The target is a bacterial DUF1788 domain-containing protein, possibly just one domain of it.

Target sequence: MTRIEQLANLYAETIQGDWSQTIAGAQRVIVVVYDKEMERNLRGQFGEFEQRTRASGHDWDHFDCTRLFSEWLGRDEDRESFFEEPDDLRSAIESEFEPLVIQTLSERLRQADKNTVVAVSGIASLYGFLHISKLIREVENEIRGRLIVFFPGSRHGNNYRLLDARDGWNYLARSVSLDSTGARS

Starting minibinder sequence: MIEKQIRSLLDFLADYLTEETGEDVTITYKDDIVRLTLDDDDDYDISEEITIALNYLVKVFKERRKR

Backbone model:
Amino acid sequence: MTRIEQLANLYAETIQGDWSQTIAGAQRVIVVVYDKEMERNLRGQFGEFEQRTRASGHDWDHFDCTRLFSEWLGRDEDRESFFEEPDDLRSAIESEFEPLVIQTLSERLRQADKNTVVAVSGIASLYGFLHISKLIREVENEIRGRLIVFFPGSRHGNNYRLLDARDGWNYLARSVSLDSTGARS
Amino acid sequence: MIEKQIRSLLDFLADYLTEETGEDVTITYKDDIVRLTLDDDDDYDISEEITIALNYLVKVFKERRKR
């Protein structure tokens, strides 16, 4: 059994069965923590998580963040000036890109029903552009089913550090990770 | 010209991300490969996903500037 399959099995335990509709939004968030050595393998194997989600009787909707910034910057004719004057991006990231990411995920969550997992991947690409803690907090009350966040980094208690960077954040959500000691309850 | 604009954009992003994260962010563009590193590890690619995203950004930029 591969490490990805082991992680997917742990994930499956968190979503099986009927879902209570009387819990707080943060309790509908599941953080799937993986370290850098797993990143390449996971990127090709999100299907392992989808398969187990559907086998448990739930639907799957995959939201990949990897290309959001690049597509935002490159698609709009109005953004042509940023290639000439990159310093102008500073305010545009906060006023345009950050709201775009939040609104796009919020819309996906509103479209998903109470039986659907919305699975977010590619969040490393948002590092520095949008705090993941803010993204989750802004959308957590929109979650009707479950929100899964594939998180490259580490967790110690309730503290999450994206890419093992120094600036961690606290969040009270269920999380799943492979622990070399086997301690994972 | 195009390469100079790419480097200028990547330099801005490195400065911006350093300000926003408090980490010492470096973005290198060498041999058509973009990489992001933190602090003192020039040979360490912090995330293959970020590398994919940044290389896609350069691709989008090049395609846009061909016009």

Every structure and binding outcome here comes from computation, not experiment.

## Trial 1: S47A

Binder loop residue S47 hydrogen-bonds to target E39 and touches L163, so what does S47A do? The variant ranks worse than the parent, meaning the best design so far. Alanine makes no steady contact, suggesting the hydroxyl helps position this loop.

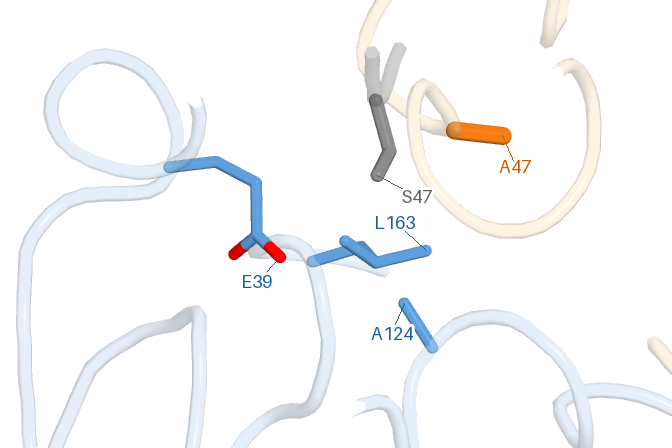
S47A near target E39, A124 and L163, with the old side chain gray, the new one orange and target residues blue. Here and below, any dashes link polar atoms that lie close in one sampled model; the text counts only contacts that most of the models share.

## Trial 2: E23S

How does E23S fare, given that binder loop residue E23 touches target A165 and salt-bridges to R166? Predicted binding is reduced. Serine hydrogen-bonds to target Y127 instead, apparently too little to replace the charge pair in this parent.

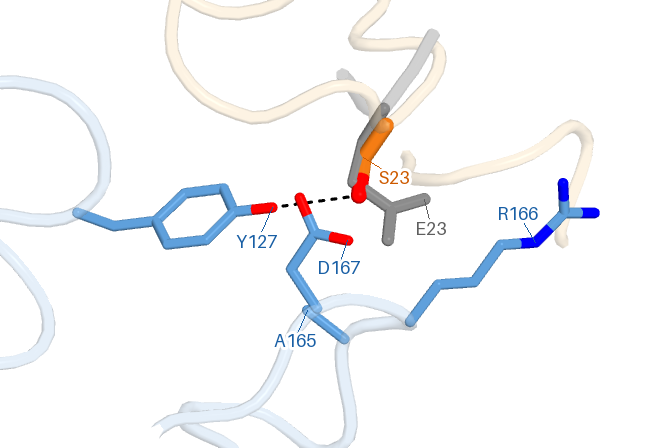
E23S beside target Y127, A165 and R166.

## Trial 3: F12S, E19D, Y56Q

In the binder's first helix, F12 lies against target P86, D87, L89 and R90, and E19 pairs with R90. In the second, Y56 meets target R67, S70 and E71. What follows from F12S, E19D and Y56Q together?

The modelled interaction gets weaker. D19 keeps the salt bridge, but S12 reaches only P86 and Q56 has no steady partner. Lost aromatic packing is the likely cost.

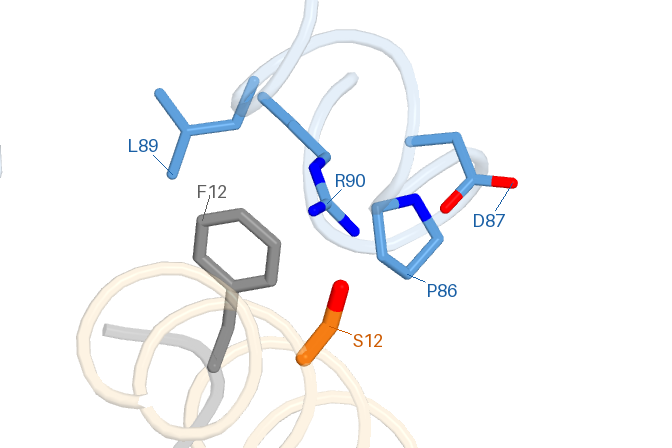
F12S among target P86, D87, L89 and R90.

## Trial 4: A53Q

In the binder's second helix, A53 touches target T66 and hydrogen-bonds through its backbone to S70. What happens with A53Q? It scores above the parent and takes its place. Glutamine rests against target S125 and hydrogen-bonds to its backbone, a reach that probably explains the gain. Meanwhile, binder E23 largely lets go of the target.

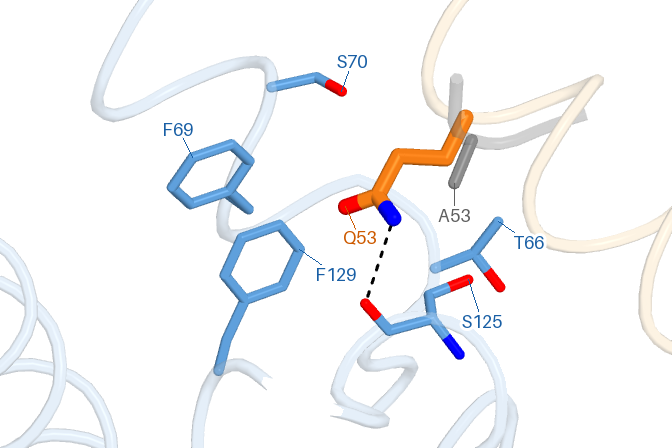
A53Q with target T66, S70 and S125.

## Trial 5: Y44H, Y56R, R64V

Binder Y44 touches target K36, Y56 now hydrogen-bonds to E71 and R75, and R64 lines G74 through E77 while pairing with E80. What do Y44H, Y56R and R64V do?

Predicted binding is greatly reduced. H44 has no steady contact, R56 sits near the like-charged target R67, and V64 only grazes E80. Repulsion and the lost salt bridge may both contribute.

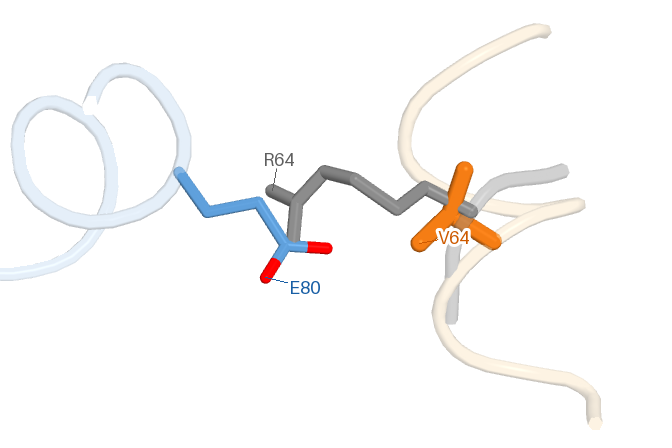
R64V near target E80, with the old binder laid onto the new pose.

## Trial 6: Q53A, Y56I

With binder Q53 bonded to target S125 and Y56 to E71 and R75, how do Q53A and Y56I fare? The pair ranks far worse. Alanine merely brushes target T66 and S70, while isoleucine still meets R67 and S70. Neither side chain can hydrogen-bond, a plausible cause.

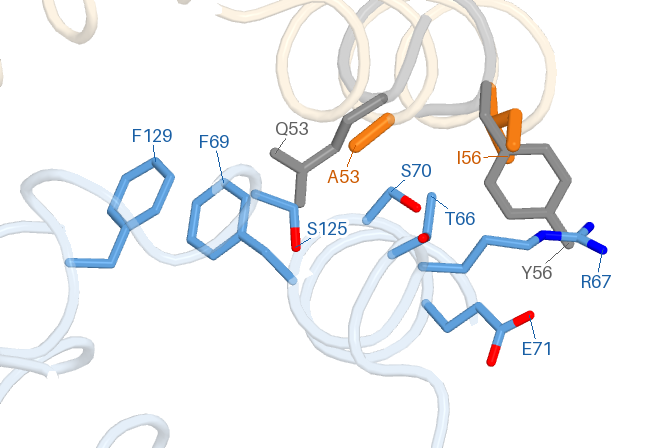
Q53A and Y56I facing target R67, S70, E71 and S125.

## Trial 7: I50Q

Binder I50, early in the second helix, only skims target A124 and Y127. Does I50Q make a difference? Predicted binding is essentially unchanged, and the parent stays. Glutamine hydrogen-bonds to both residues' backbones, but losses elsewhere, including binder Q5's bond to target E84, may offset this.

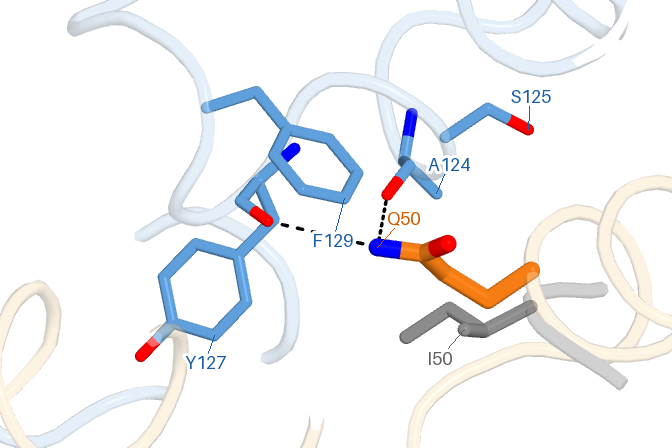
I50Q beside target A124, S125 and Y127.

## Trial 8: Q5A, F12W, L13A

Along the binder's first helix, Q5 meets target F83 and E84, F12 covers the patch around P86, and L13 touches F69 and F129. What comes of Q5A, F12W and L13A?

The variant scores far below the parent, with no reliable pose to inspect. The alanines may remove needed contacts, or tryptophan may be too bulky.

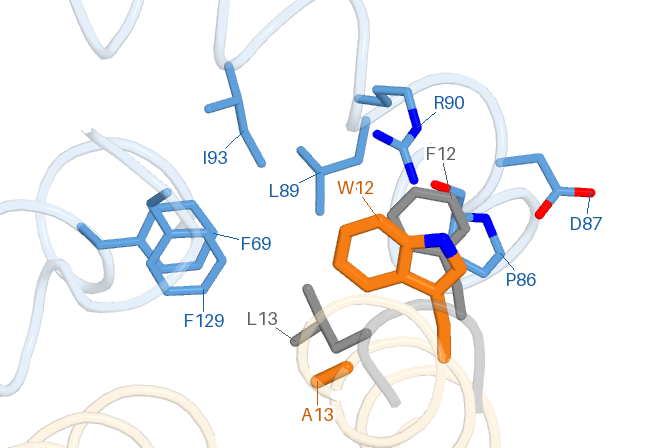
F12W and L13A with target F69, P86, L89 and F129.

## Trial 9: E49Q, Y56I

Binder E49 pairs with target R43 but lies near the like-charged E39, while Y56 bonds to E71 and R75. Where do E49Q and Y56I leave the design?

The modelled interaction gets weaker. Q49 hydrogen-bonds to target E39 but forfeits the salt bridge, and I56 again lacks tyrosine's bonds. Easing the repulsion seems insufficient to cover these losses.

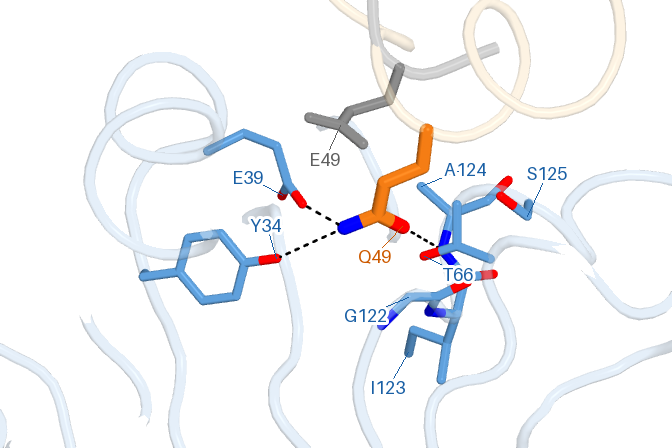
E49Q among target E39, G122, A124 and S125.

## Trial 10: L9F

Binder L9, in the first helix, sits against target L73 and F83. What does L9F bring? It ranks far worse. Phenylalanine adds contact with target L89, yet binder Q5 loses F83 and E84, and L13 loses F69. The larger ring probably nudges the helix out of place.

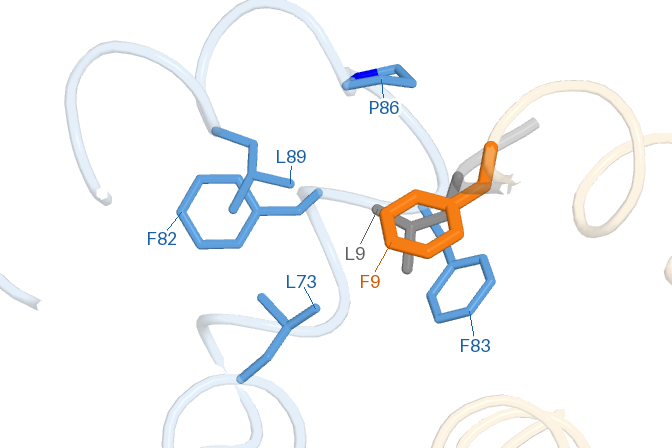
L9F among target L73, F83 and L89.

## Trial 11: L9I, L57G

Binder L9 and L57 both touch target L73, with L9 also on F83 and L57 on S70. How do L9I and L57G perform? Predicted binding drops sharply, and the pose is uncertain. Glycine is the likelier cause, since it removes packing and tends to destabilize helices, whereas isoleucine preserves size and hydrophobicity.

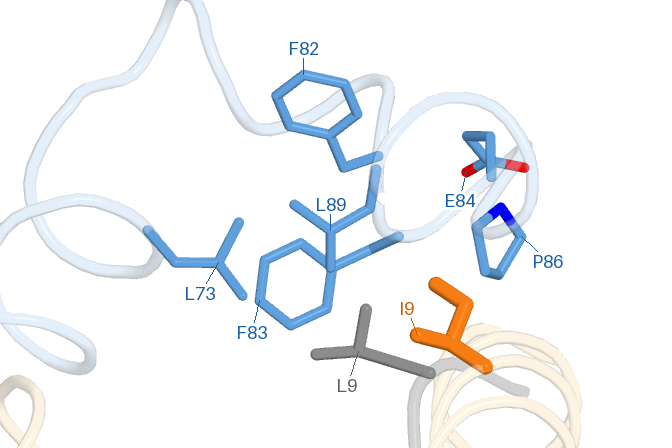
L9I near target L73, F83 and P86, with the variant laid onto the earlier design's pose.

## Trial 12: F12L, E23Q, E48N

Binder F12 spans target P86, D87, L89 and R90, E23 hovers near R166, and E48 salt-bridges to R40 and R43. What is the effect of F12L, E23Q and E48N?

The modelled interaction gets much weaker. L12 retains only P86 and L89, Q23 hydrogen-bonds to target Y127, and N48 has no steady partner. Reduced packing and lost charge pairing could both matter.

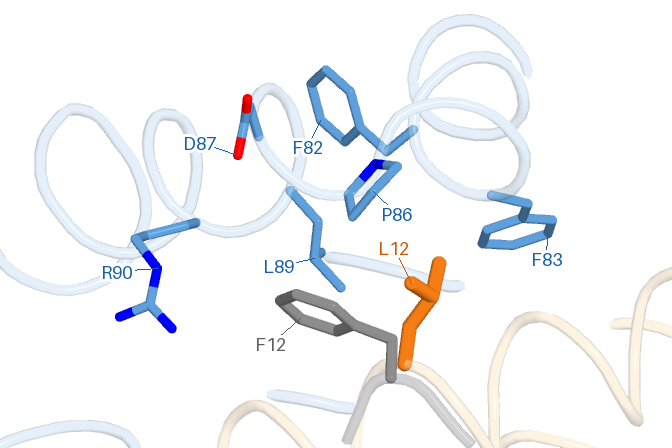
F12L against target P86, D87, L89 and R90.

## Trial 13: Y56M, L57Y, F61L

On the binder's second helix, Y56 contacts target R67, S70, E71 and R75, L57 meets S70 and L73, and F61 meets E80 and F83. What about Y56M, L57Y and F61L?

They score far below the parent. With no trustworthy pose, contacts cannot explain why, though tyrosine might crowd position 57.

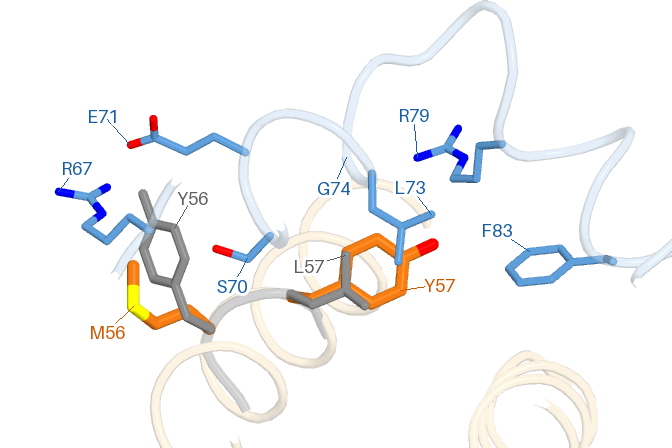
Y56M and L57Y with target R67, S70, E71 and L73.

## Trial 14: V60Y, F61Y

Binder V60 touches target G74 and R75, next to F61 on E80 and F83. How do V60Y and F61Y compare with the parent?

Predicted binding is improved, and both substitutions carry forward. Y60 extends across target S70, E71, G74 and R75, plausibly because glycine leaves room for a ring. Y61 keeps its packing and adds a hydrogen bond to E80. Either or both could account for the gain.

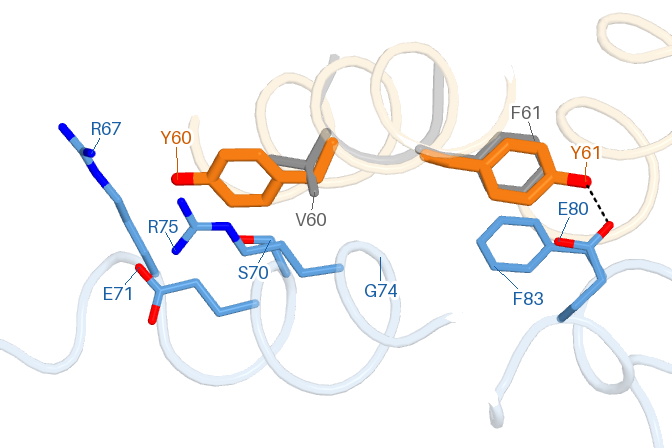
V60Y and F61Y along target E71, G74, R75, E80 and F83.

## Trial 15: Y16F, L57V

Binder Y16, in the first helix, rests on target R90 and I93, and L57 on S70 and L73. What results from Y16F and L57V?

The design ranks worse. F16 adds target F129 and V57 adds F69 and F83, so these contacts do not explain the decline. Binder Y61 loses its bond to E80, perhaps reflecting a shifted fit.

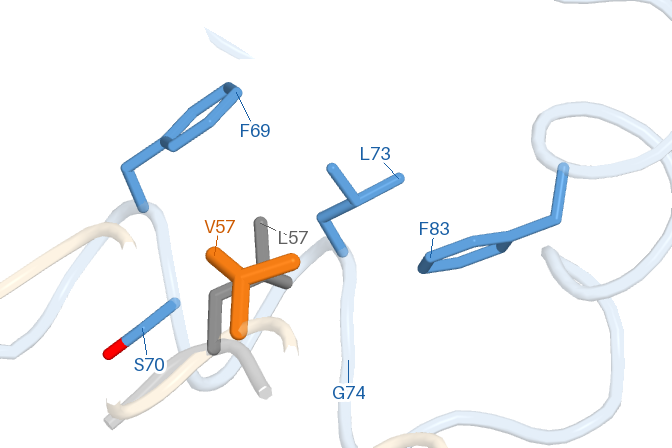
L57V among target F69, S70, L73 and F83.

## Trial 16: S8K, L9I, I50Q

Binder S8 grazes target P86, L9 touches L73, F83 and P86, and I50 meets Y127. What happens when S8K, L9I and I50Q are combined?

The modelled interaction gets stronger, making this the new parent. K8 lies on P86 and hydrogen-bonds to target E84's backbone, I9 keeps leucine's partners, and Q50 bonds to the backbone of target A124, S125 and Y127. These polar contacts may help, but I50Q alone was neutral in an earlier parent, and no single substitution can be credited.

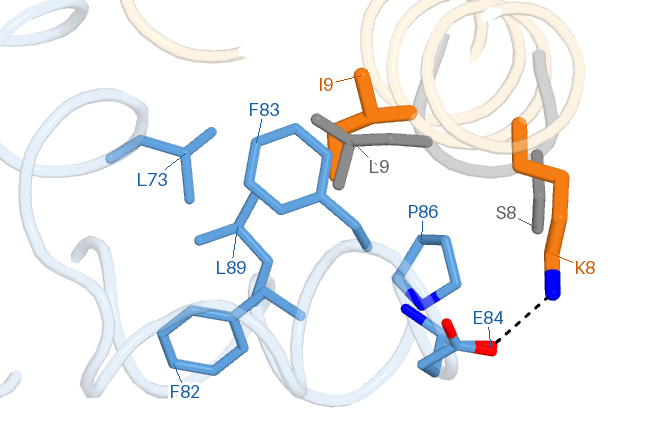
S8K and L9I near target L73, F83, E84 and P86.

## Trial 17: Y60R

With binder Y60 spread over target S70, E71, G74 and R75, what does Y60R do? It scores below the parent. Arginine salt-bridges to E71, but covers less of the helix and approaches the positive R75, which probably outweighs the new pairing.

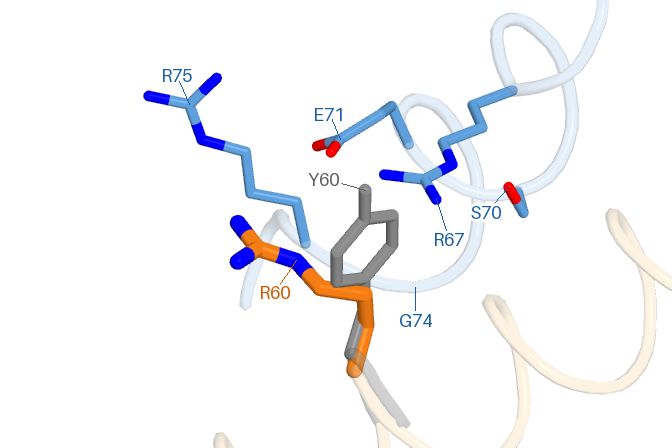
Y60R facing target E71, G74 and R75.

## Trial 18: E23G, Y60Q

Binder E23 only brushes target Y127, A165 and R166, while Y60 covers the helix around G74. How do E23G and Y60Q turn out?

Predicted binding is reduced. G23 grazes R166, and Q60 hardly reaches G74 and R75. Losing the ring's packing seems the likelier cause, although glycine could also loosen the loop.

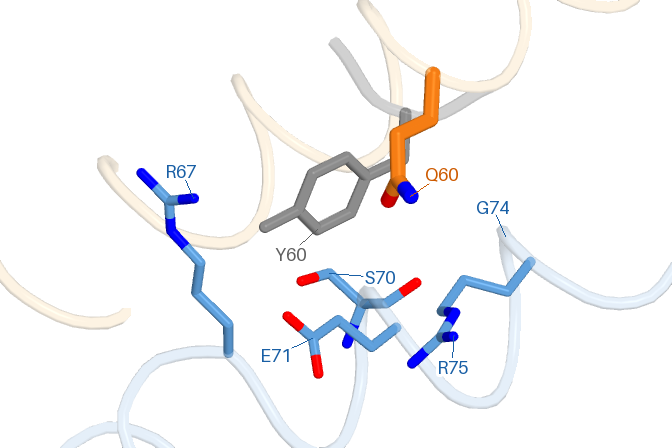
Y60Q beside target S70, E71, G74 and R75.

## What the target wants

The best design comes from trial 16 and ranks far better than the start, with a confidently predicted interface. It carries S8K, L9I, I50Q, A53Q, V60Y and F61Y.

Final sequence: MIEKQIRKILDFLADYLTEETGEDVTITYKDDIVRLTLDDDDDYDISEEQTIQLNYLVKYYKERRKR

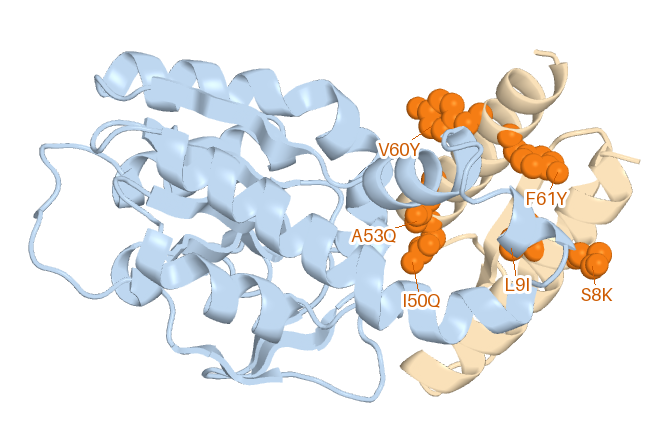
The final complex, with the target pale blue, the binder pale orange and side chains that differ from the start as orange spheres.

The predictions favor a hydrophobic binder face against target F69, L73, F83, P86, L89, I93 and F129. It uses leucine or isoleucine at binder position 9, leucine at 13 and 57, and aromatic rings at 12 and 16. Tyrosines at 56, 60 and 61 follow the target surface from R67 to F83.

Around that face, the models favor polar side chains that reach the target's backbone: glutamine at binder position 53 most clearly, with glutamine at 50 and lysine at 8 supported only in combination. The best design also keeps S47 in its loop and pairs binder E19 with target R90, E48 with R40 and R43, and R64 and R65 with E80.

The predictions disfavor phenylalanine at binder position 9 and arginine at 60. On less direct evidence from combined substitutions, they also discourage shrinking F12, replacing Y56 or L57, and removing the charges at 48 and 64.